The starting design is an 88-residue minibinder with two long helices, which lie against a MEKHLA domain-containing protein from Pentapetalae.

The target's sequence: MKRLHGYVSCSYHIGSELLRSSTAGDDTVLKHLWHHQDAILCCSLKSLPVLIFANQAGLDMLETTLVALQDVTLDKIFGESGRKSLCAEFPKIMQQGFACLPAGICMSTMGRNVSYDQAIVWKVFAADETAVHCLAFTFVNWSFV

The starting binder's sequence: SQAEKERRLEELMREFAEVEARKNAKLRIAHRLFKRLDEAEASGNEREAARLRRMLYRLEEIVDGHVERMSEIAEAAQREILEPWAAQ

Co-folded model of the target and the binder:
């Protein structure tokens, strides 16, 4: 029963928080995401994940534009240590909806190293809610190094 | 081939979503049973409390099975998505 109680508590809390943040009015949510101080990225959940969205801070971090995102694969941004961290947390992200990656280094599309204190990764559902649509990333306190 | 990897990944993600939906349905039931258990314990109704504990124990076994299956699928999906990119 302790394990089941944990699942219930976790599922109820996470679902409430994610729904609240993702379902505030469409225009209002988009404006908040765009101007959010943390870099926010989304990638497709494909065998070679490609970026499909970045907010303004995300574009600044990656030194790119919205139009150019379709040419940016996740492997170009994350080095080996970033890949290992994401691989280690991927089952947790899928099971619990999100995970926190530790501080690390990624790379802009111009080849500059970017440090961040934390990356929060969460799954995003399709409109029909039957399948995960993409992975979203929030990079906290990023800076060029 | 890349097309085969995409089909396998789509299949894995579809199965994952199905198992997760079954788990979430069971968790909604568990939530209600935990509330009823709290009420039975507060009122001293030990017969009902014992019955609810047995139901919750069985439900835990079912949910554990779903969690294990979701973990297996997620690990398979990880291999299709994340491990290959280092070889480029």
């Amino acid at each position: 029963m302790k394990r089941l109680h944990g699942y219930v508590s976790c599922s109820y809390h996470i679902g409430s928080e994610l729904l609240r943040s993702s379902t505030a009015g469409d225009d209002t949510v988009l404006k908040h995401l765009w101007h959010h101080q943390d870099a926010i990225l989304c990638c497709s959940l494909k065998s070679l994940p490609v970026l499909i969205f970045a907010n303004q801070a995300g574009l600044d971090m990656l030194e790119t534009t919205l139009v150019a995102l379709q040419d940016v694969t996740l492997d170009k941004i994350f080095g080996e240590s970033g890949r290992k961290s994401l691989c280690a947390e991927f089952p947790k992200i899928m099971q619990q909806g999100f995970a926190c990656l530790p501080a690390g280094i990624c790379m802009s599309t111009m080849g500059r190293n970017v440090s961040y204190d934390q990356a929060i990764v969460w799954k995003v559902f399709a409109a029909d809610e039957t399948a995960v649509h993409c992975l979203a990333f929030t990079f906290v306190n990023w800076s060029f190094v | 081939s890349q097309a085969e990897k995409e089909r396998r990944l789509e299949e894995l993600m579809r199965e994952f979503a199905e198992v997760e939906a079954r788990k979430n349905a069971k968790l909604r039931i568990a939530h209600r049973l935990f509330k009823r258990l709290d009420e039975a314990e507060a009122s001293g109704n030990e017969r009902e409390a014992a019955r609810l504990r047995r139901m919750l124990y069985r439900l835990e076994e079912i949910v554990d099975g779903h969690v294990e299956r979701m973990s297996e699928i997620a690990e398979a999906a990880q291999r299709e998505i994340l491990e290959p990119w280092a070889a480029q």

The structures are all computed, and every effect on binding is a judgment drawn from a predicted interface, with nothing measured.

At one end of the interface, binder residues including Phe34, Glu60 and Asp64 meet the target's first helix, from Met1 to Val8. In the middle, the binder's Phe16, Ala74 and Gln78 face a largely nonpolar target patch made of Cys87, Phe90, Pro91 and Met94. At the other end, the binder's Gln2, Glu6 and Leu9 meet the target loop carrying Lys46 and Ser47. Each round makes one or more swaps in the binder, always starting from the best design so far.

What is Gln78Ser likely to do to binding? Likely enhance it, and this becomes the best design so far. In the binder's second helix, glutamine lies against the target's Cys87 and Phe90. The shorter serine keeps only Phe90, and the binder's Ala86 also loses touch with the target's Arg83. The contacts do not explain the gain.

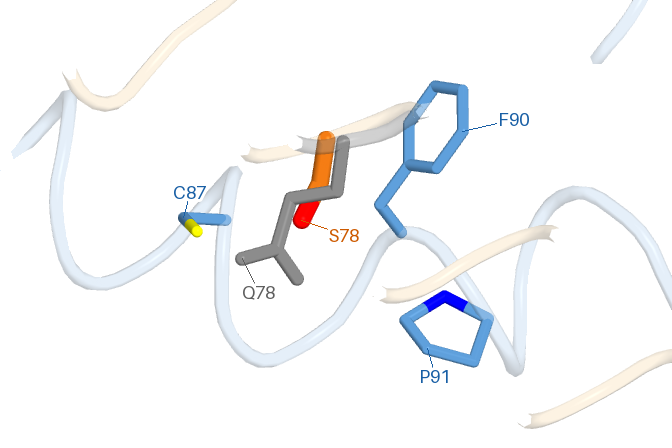
Gln78Ser beside Cys87, Phe90 and Pro91, with the old side chain in gray, the new one in orange and the target's residues in blue. These views use one predicted model apiece and draw its polar contacts as dashes; the text follows the consensus of the predictions, so the two can differ.

What does Ala74Gly do to the modelled interaction? It loosens it greatly. Alanine's methyl group, on the second helix, nestles among the target's Phe90, Pro91 and Met94, while the glycine variant cannot be placed reliably. Glycine removes that nonpolar contact and makes a helix more flexible, and either could be costly. Alanine stays.

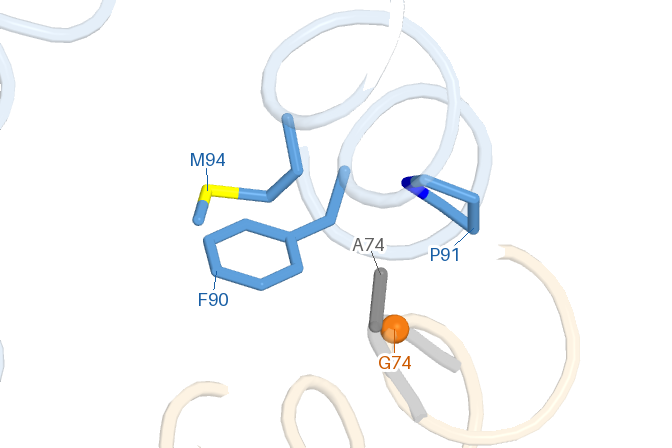
Ala74Gly with the target's Phe90, Pro91 and Met94.

Could you tell me whether Gln2Tyr improves the predicted affinity? No, it drops, so we keep glutamine. At the start of the first helix, Gln2 hydrogen-bonds to the target's Ser47. With tyrosine, the binder's position is uncertain. A stiff ring probably cannot offer its hydroxyl where the flexible glutamine offers its amide.

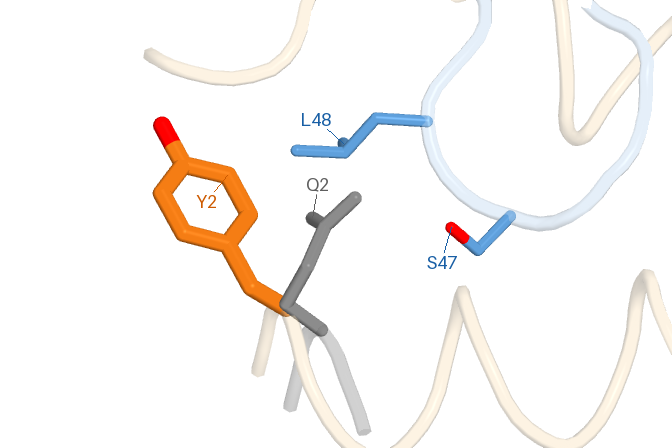
Gln2Tyr with the target's Ser47 and Leu48.

Is Leu9Phe likely to make the binder stickier? No, likely about unchanged, and the swap is not kept. Leucine, in the first helix, rests on the target's Lys46 and Ser47. The larger ring also reaches Leu45 and Phe90, and the binder's Met13 picks up Leu45 too. But the binder's Met70 loses the target's Gln95, and Ala74 loses Met94, so the gains and losses may cancel.

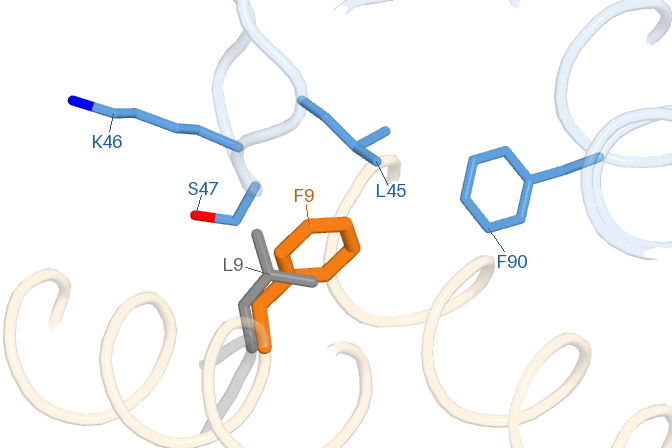
Leu9Phe with the target's Leu45, Lys46, Ser47 and Phe90.

How is Phe34Val expected to affect binding? It should diminish it, so phenylalanine remains. From the binder's first helix, the ring spans the target's Leu4, His5 and Val8, whereas valine reaches only His5. Both side chains are hydrophobic, which suggests that this surface needs reach and breadth as well.

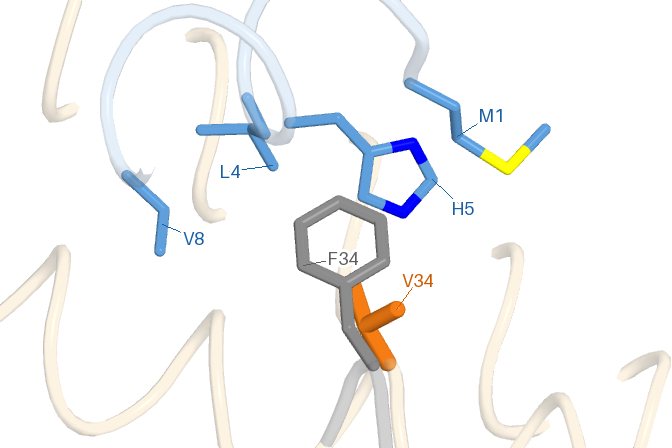
Phe34Val with the target's Met1, Leu4, His5 and Val8.

What happens to the computed interaction with Glu83Lys? It loosens, and we set the swap aside. Near the end of the second helix, the binder's glutamate only grazes the target's Arg83, and lysine only grazes Cys87. Such faint contacts explain little, though a positive charge near that arginine may be unwelcome.

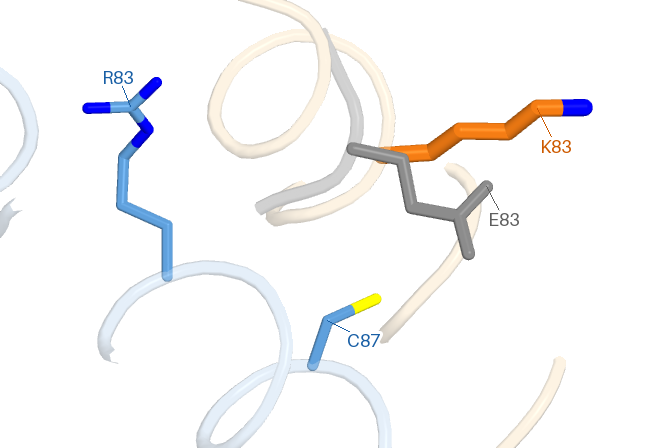
The binder's Glu83Lys with the target's Arg83 and Cys87.

Does Glu60Trp raise the predicted affinity? No, it falls sharply, and glutamate stays. From the second helix, Glu60 lies against the target's Met1, Arg3 and Leu4, hydrogen-bonds to their backbone and forms a salt bridge with Arg3. The first turn of a helix has unpaired backbone NH groups, which suit a carboxylate well. Tryptophan cannot cap them that way, and the variant has no dependable placement.

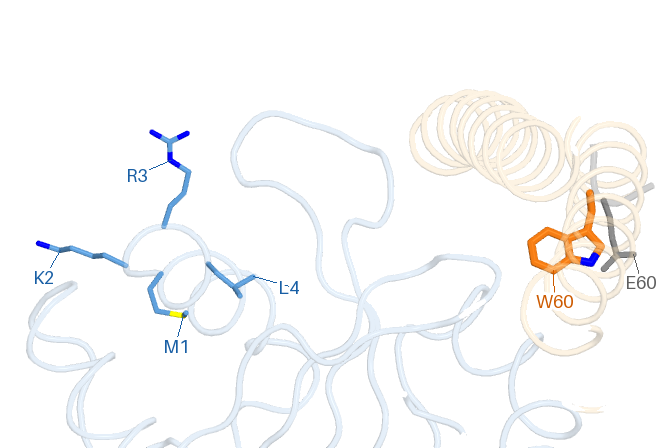
Glu60Trp with the target's Met1, Lys2, Arg3 and Leu4.

Would Glu60Ile be expected to make the binder stickier? No, likely less sticky, and it too is dropped. The model again leaves the binding position unsettled. Isoleucine is much smaller than tryptophan, but it can make neither glutamate's backbone hydrogen bonds nor its salt bridge. The shared problem therefore seems to be the missing carboxylate.

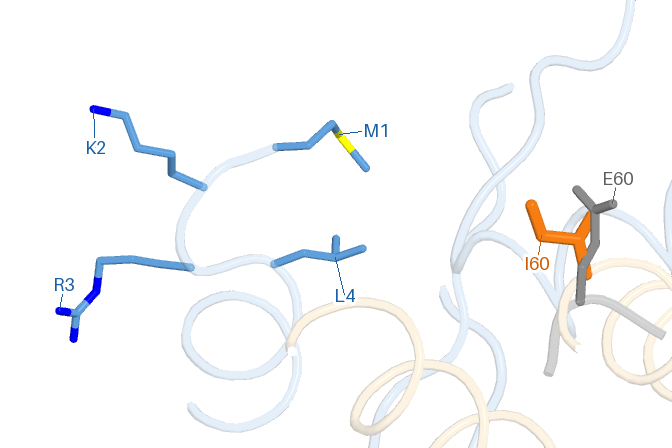
Glu60Ile with the target's Met1, Lys2, Arg3 and Leu4.

What are Phe16Trp/Phe34Glu likely to do together? Likely weaken binding, so neither goes forward. In the first helix, Phe16 touches the target's Met94, while Phe34 covers Leu4, His5 and Val8. The variant's contacts cannot be read with confidence. Tryptophan may crowd the methionine, and glutamate puts a charge on a mostly nonpolar surface, but we cannot divide the blame.

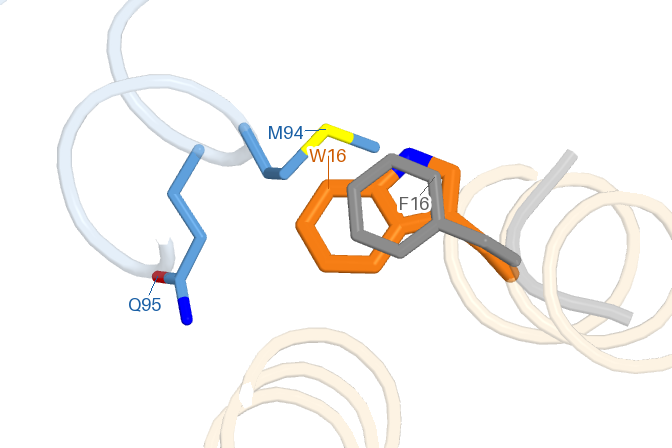
Phe16Trp, one swap of the pair, with the target's Met94 and Gln95.

Where does Glu60Leu/Ala74Asp leave the modelled interaction? Far looser, with the best design so far unchanged. Leucine gives up the carboxylate that caps the target's first helix, and aspartate brings a charge to the spot among the target's Phe90, Pro91 and Met94. No trustworthy arrangement emerges, and either swap could be responsible.

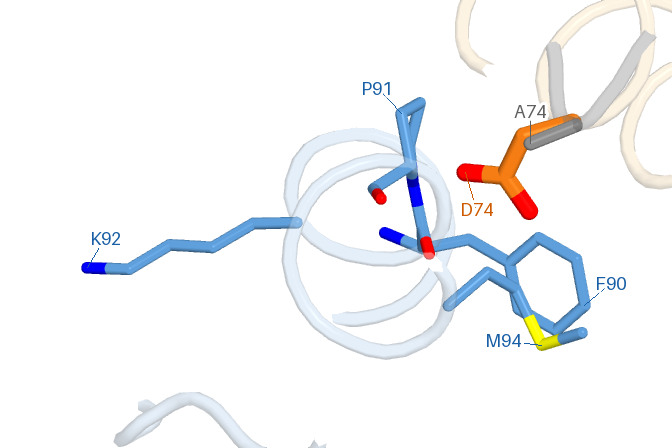
Ala74Asp, with the variant laid onto the earlier design's pose, beside the target's Phe90, Pro91, Lys92 and Met94.

Can you tell me whether His31Ala/Ile81Val improves the computed affinity? No, it drops, and both swaps are discarded. His31, in the first helix, contacts the target's Val8 and Tyr12, and Ile81, in the second, contacts Pro49 and Phe90. Both replacements are smaller and may leave gaps, although the variant's placement is too uncertain to show that.

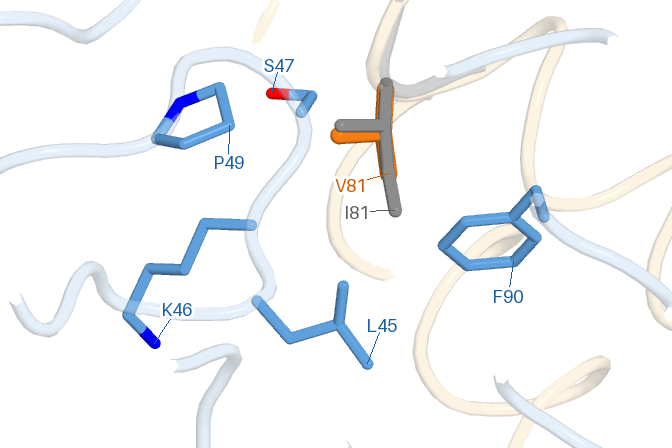
Ile81Val, one swap of the pair, with the target's Leu45, Lys46, Ser47, Pro49 and Phe90.

Is Asp64Gln/Gln88Phe likely to give a stickier binder? No, likely less sticky, so we keep neither. Asp64, in the second helix, forms a salt bridge with the target's Arg3 and a hydrogen bond with Tyr7. Gln88, at the binder's tail, just brushes the target's Asp75. The variant is not docked convincingly. Losing the charge beside Arg3 is a plausible cause, but this pair does not isolate it.

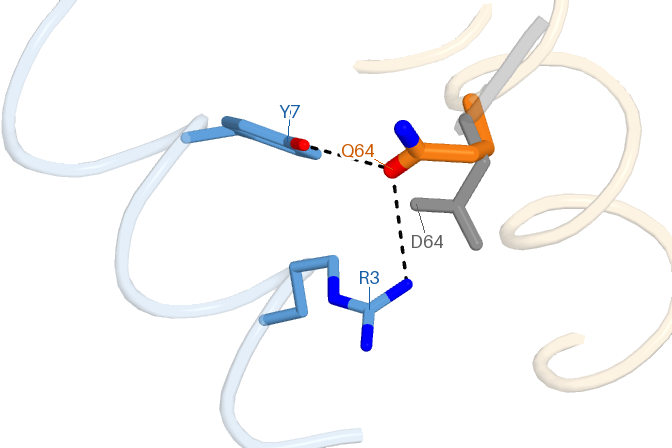
Asp64Gln, one swap of the pair, with the target's Arg3 and Tyr7.

What should we expect Glu6Tyr/Phe34Met to do to binding? Diminish it greatly, and the pair is left behind. Glu6, in the first helix, lies along the target's Lys46 and hydrogen-bonds to both the backbone and side chain of Ser47. Tyrosine is unlikely to reproduce those bonds, and methionine lacks the flat face that Phe34 presents to Leu4, His5 and Val8. With both ends of the interface altered and no clear pose, their separate costs are unknown.

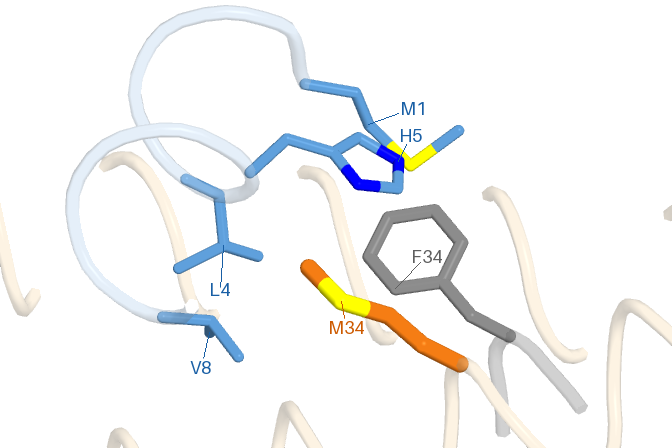
Phe34Met, one swap of the pair, with the target's Met1, Leu4, His5 and Val8.

What does Ile81Val alone do to the predicted interaction? It loosens it, so isoleucine stays. Valine is just one carbon smaller, yet the model no longer settles on a position for the binder. That carbon may be needed to reach the target's Pro49 and Phe90. This swap could account for the earlier loss with His31Ala/Ile81Val, leaving the effect of His31Ala open.

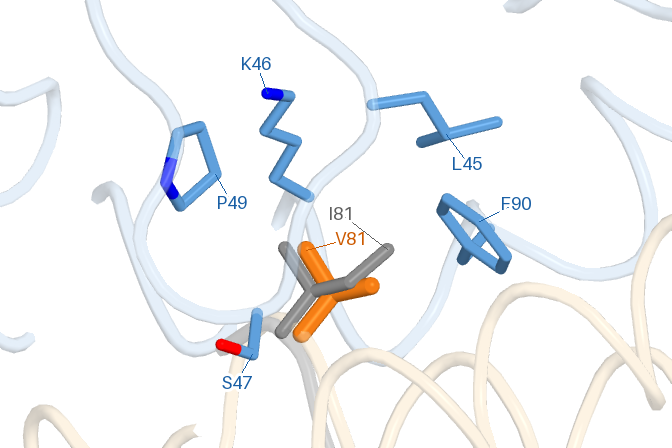
Ile81Val with the target's Leu45, Lys46, Ser47, Pro49 and Phe90.

Does the modelled affinity improve with Phe16Asn? No, it declines, and the swap is not adopted. Phenylalanine gives the target's Met94 a hydrophobic partner, whereas the asparagine variant yields no reliable contacts to inspect. A short polar amide is probably a poor cover for a methionine side chain.

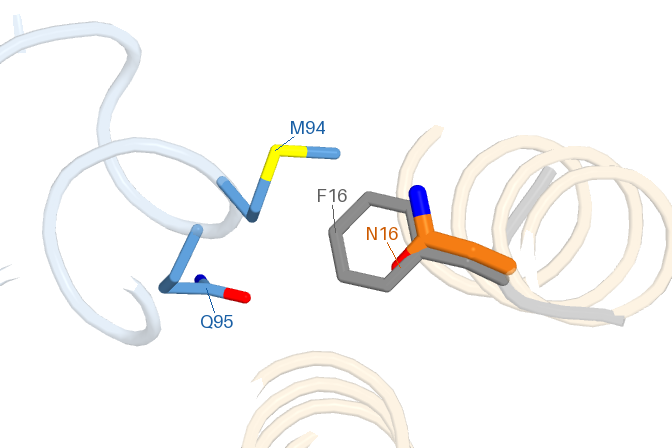
Phe16Asn with the target's Met94 and Gln95.

Is Ala74Tyr predicted to make the binder stickier? No, far less sticky, and alanine remains. The variant has no secure placement, and tyrosine probably cannot fit where a methyl group meets the target's Phe90, Pro91 and Met94. Since glycine and aspartate also appear in much poorer designs, this site seems to want something small and nonpolar, but not empty.

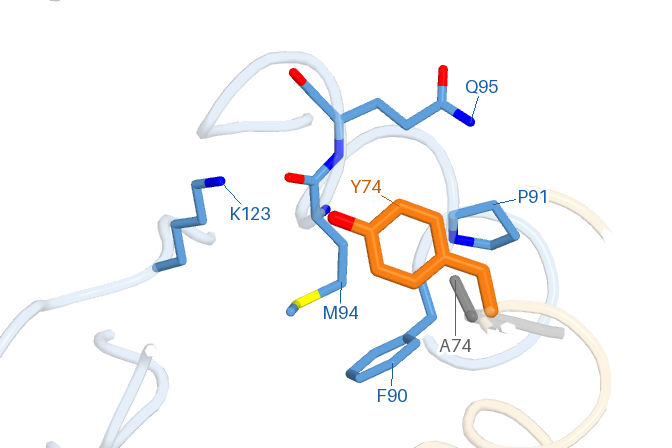
Ala74Tyr, with the variant laid onto the earlier design's pose, beside the target's Phe90, Pro91, Met94, Gln95 and Lys123.

What is the likely effect of Phe34Ser on binding? Likely a weakening, so we hold on to phenylalanine. The ring touches the target's Leu4, His5 and Val8, while serine makes no consistent contact with the target. As with valine, a short side chain apparently leaves this face of the target's helix uncovered.

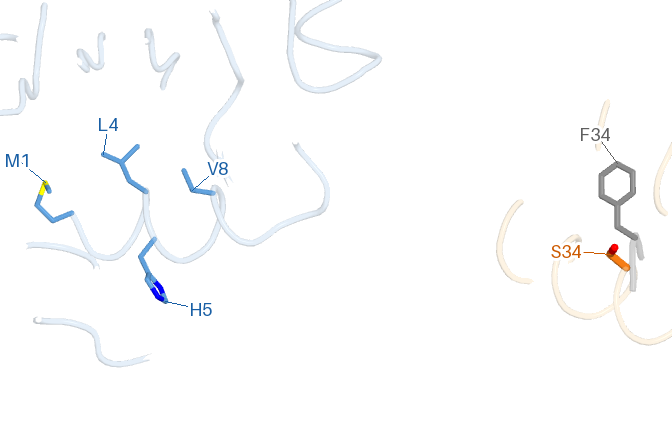
Phe34Ser with the target's Met1, Leu4, His5 and Val8.

What does Leu9Phe/Phe16Leu do to the computed interaction? It tightens it, and this is now the best design so far, still carrying Ser78. Phe9 adds the target's Leu45 to the Lys46 and Ser47 contacts that leucine made, and Leu16 keeps Met94. The binder's Met13 also gains the target's Phe90, and Val67 comes to rest on Gln95. Leu9Phe alone made little difference, so leucine at 16 appears to help in its company, perhaps by letting the helix settle around the new ring. Phe16Leu is untested on its own.

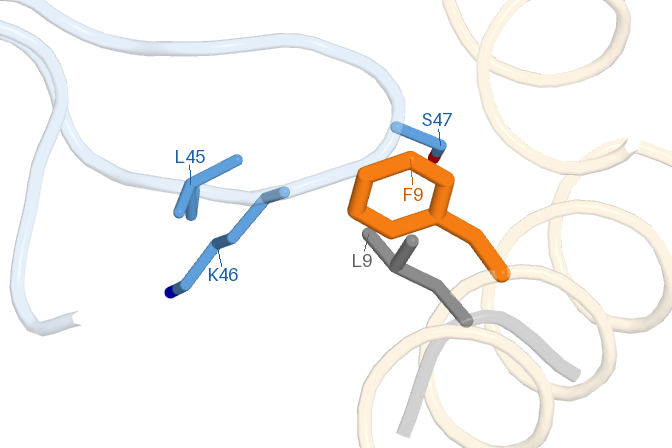
Leu9Phe, one swap of the pair, with the target's Leu45, Lys46 and Ser47.

Could you tell me whether Ser78Gln improves the predicted affinity? Yes, it improves greatly, and we keep the swap. Serine here touches the target's Cys87 and Phe90. Glutamine lies against Cys87 and Pro91 and hydrogen-bonds to the backbone of Cys87 and Ala88. Nearby, the binder's Glu75 gains the target's Pro91, Leu82 gains Phe90, and Ala86 makes a backbone hydrogen bond to Arg83.

This reverses the first round, and glutamine did not make those hydrogen bonds in the starting design. The swaps at 9 and 16 may have shifted the fit enough for its amide to reach the backbone. A residue's value can depend on its surroundings, so an earlier choice is worth retesting when they change.

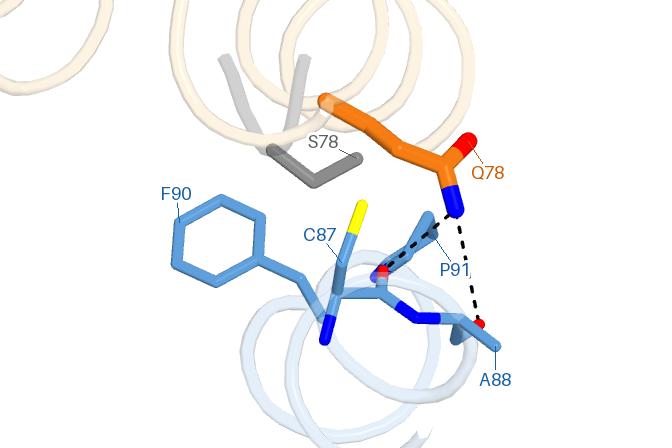
Ser78Gln with the target's Cys87, Ala88, Phe90 and Pro91.

That design is the best overall. It differs from the start only by Leu9Phe/Phe16Leu, yet it is predicted to bind far better, with a confidently modelled interface.

The final sequence: SQAEKERRFEELMRELAEVEARKNAKLRIAHRLFKRLDEAEASGNEREAARLRRMLYRLEEIVDGHVERMSEIAEAAQREILEPWAAQ

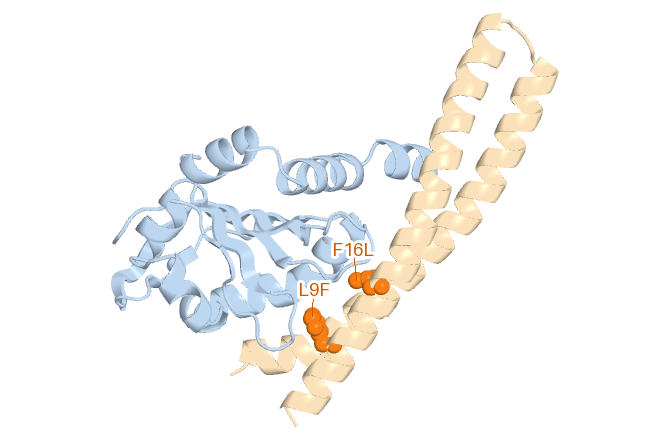
The whole final complex, with the target in pale blue, the binder in pale orange and the side chains that differ from the start as orange spheres.

So what does this target want from a binder? At its first helix, the predictions favor a carboxylate at binder position 60, capping the backbone and pairing with Arg3, and a broad hydrophobic ring at 34, covering Leu4, His5 and Val8. Asp64 adds a second salt bridge to Arg3, though it was changed only as part of a pair.

Around the target's Phe90, Pro91 and Met94, the predictions favor closely fitted nonpolar side chains: alanine at binder position 74, isoleucine over valine at 81, and leucine at 16 together with phenylalanine at 9. With that pair in place, they favor glutamine at 78, bonding to the target's backbone. At the target's Ser47, they favor keeping the hydrogen bonds from the binder's Gln2 and, with less direct evidence, Glu6.

The predictions argue against hydrophobic replacements at binder position 60, glycine or bulk at 74, short side chains at 34, a small polar residue at 16, tyrosine at 2 and lysine at 83.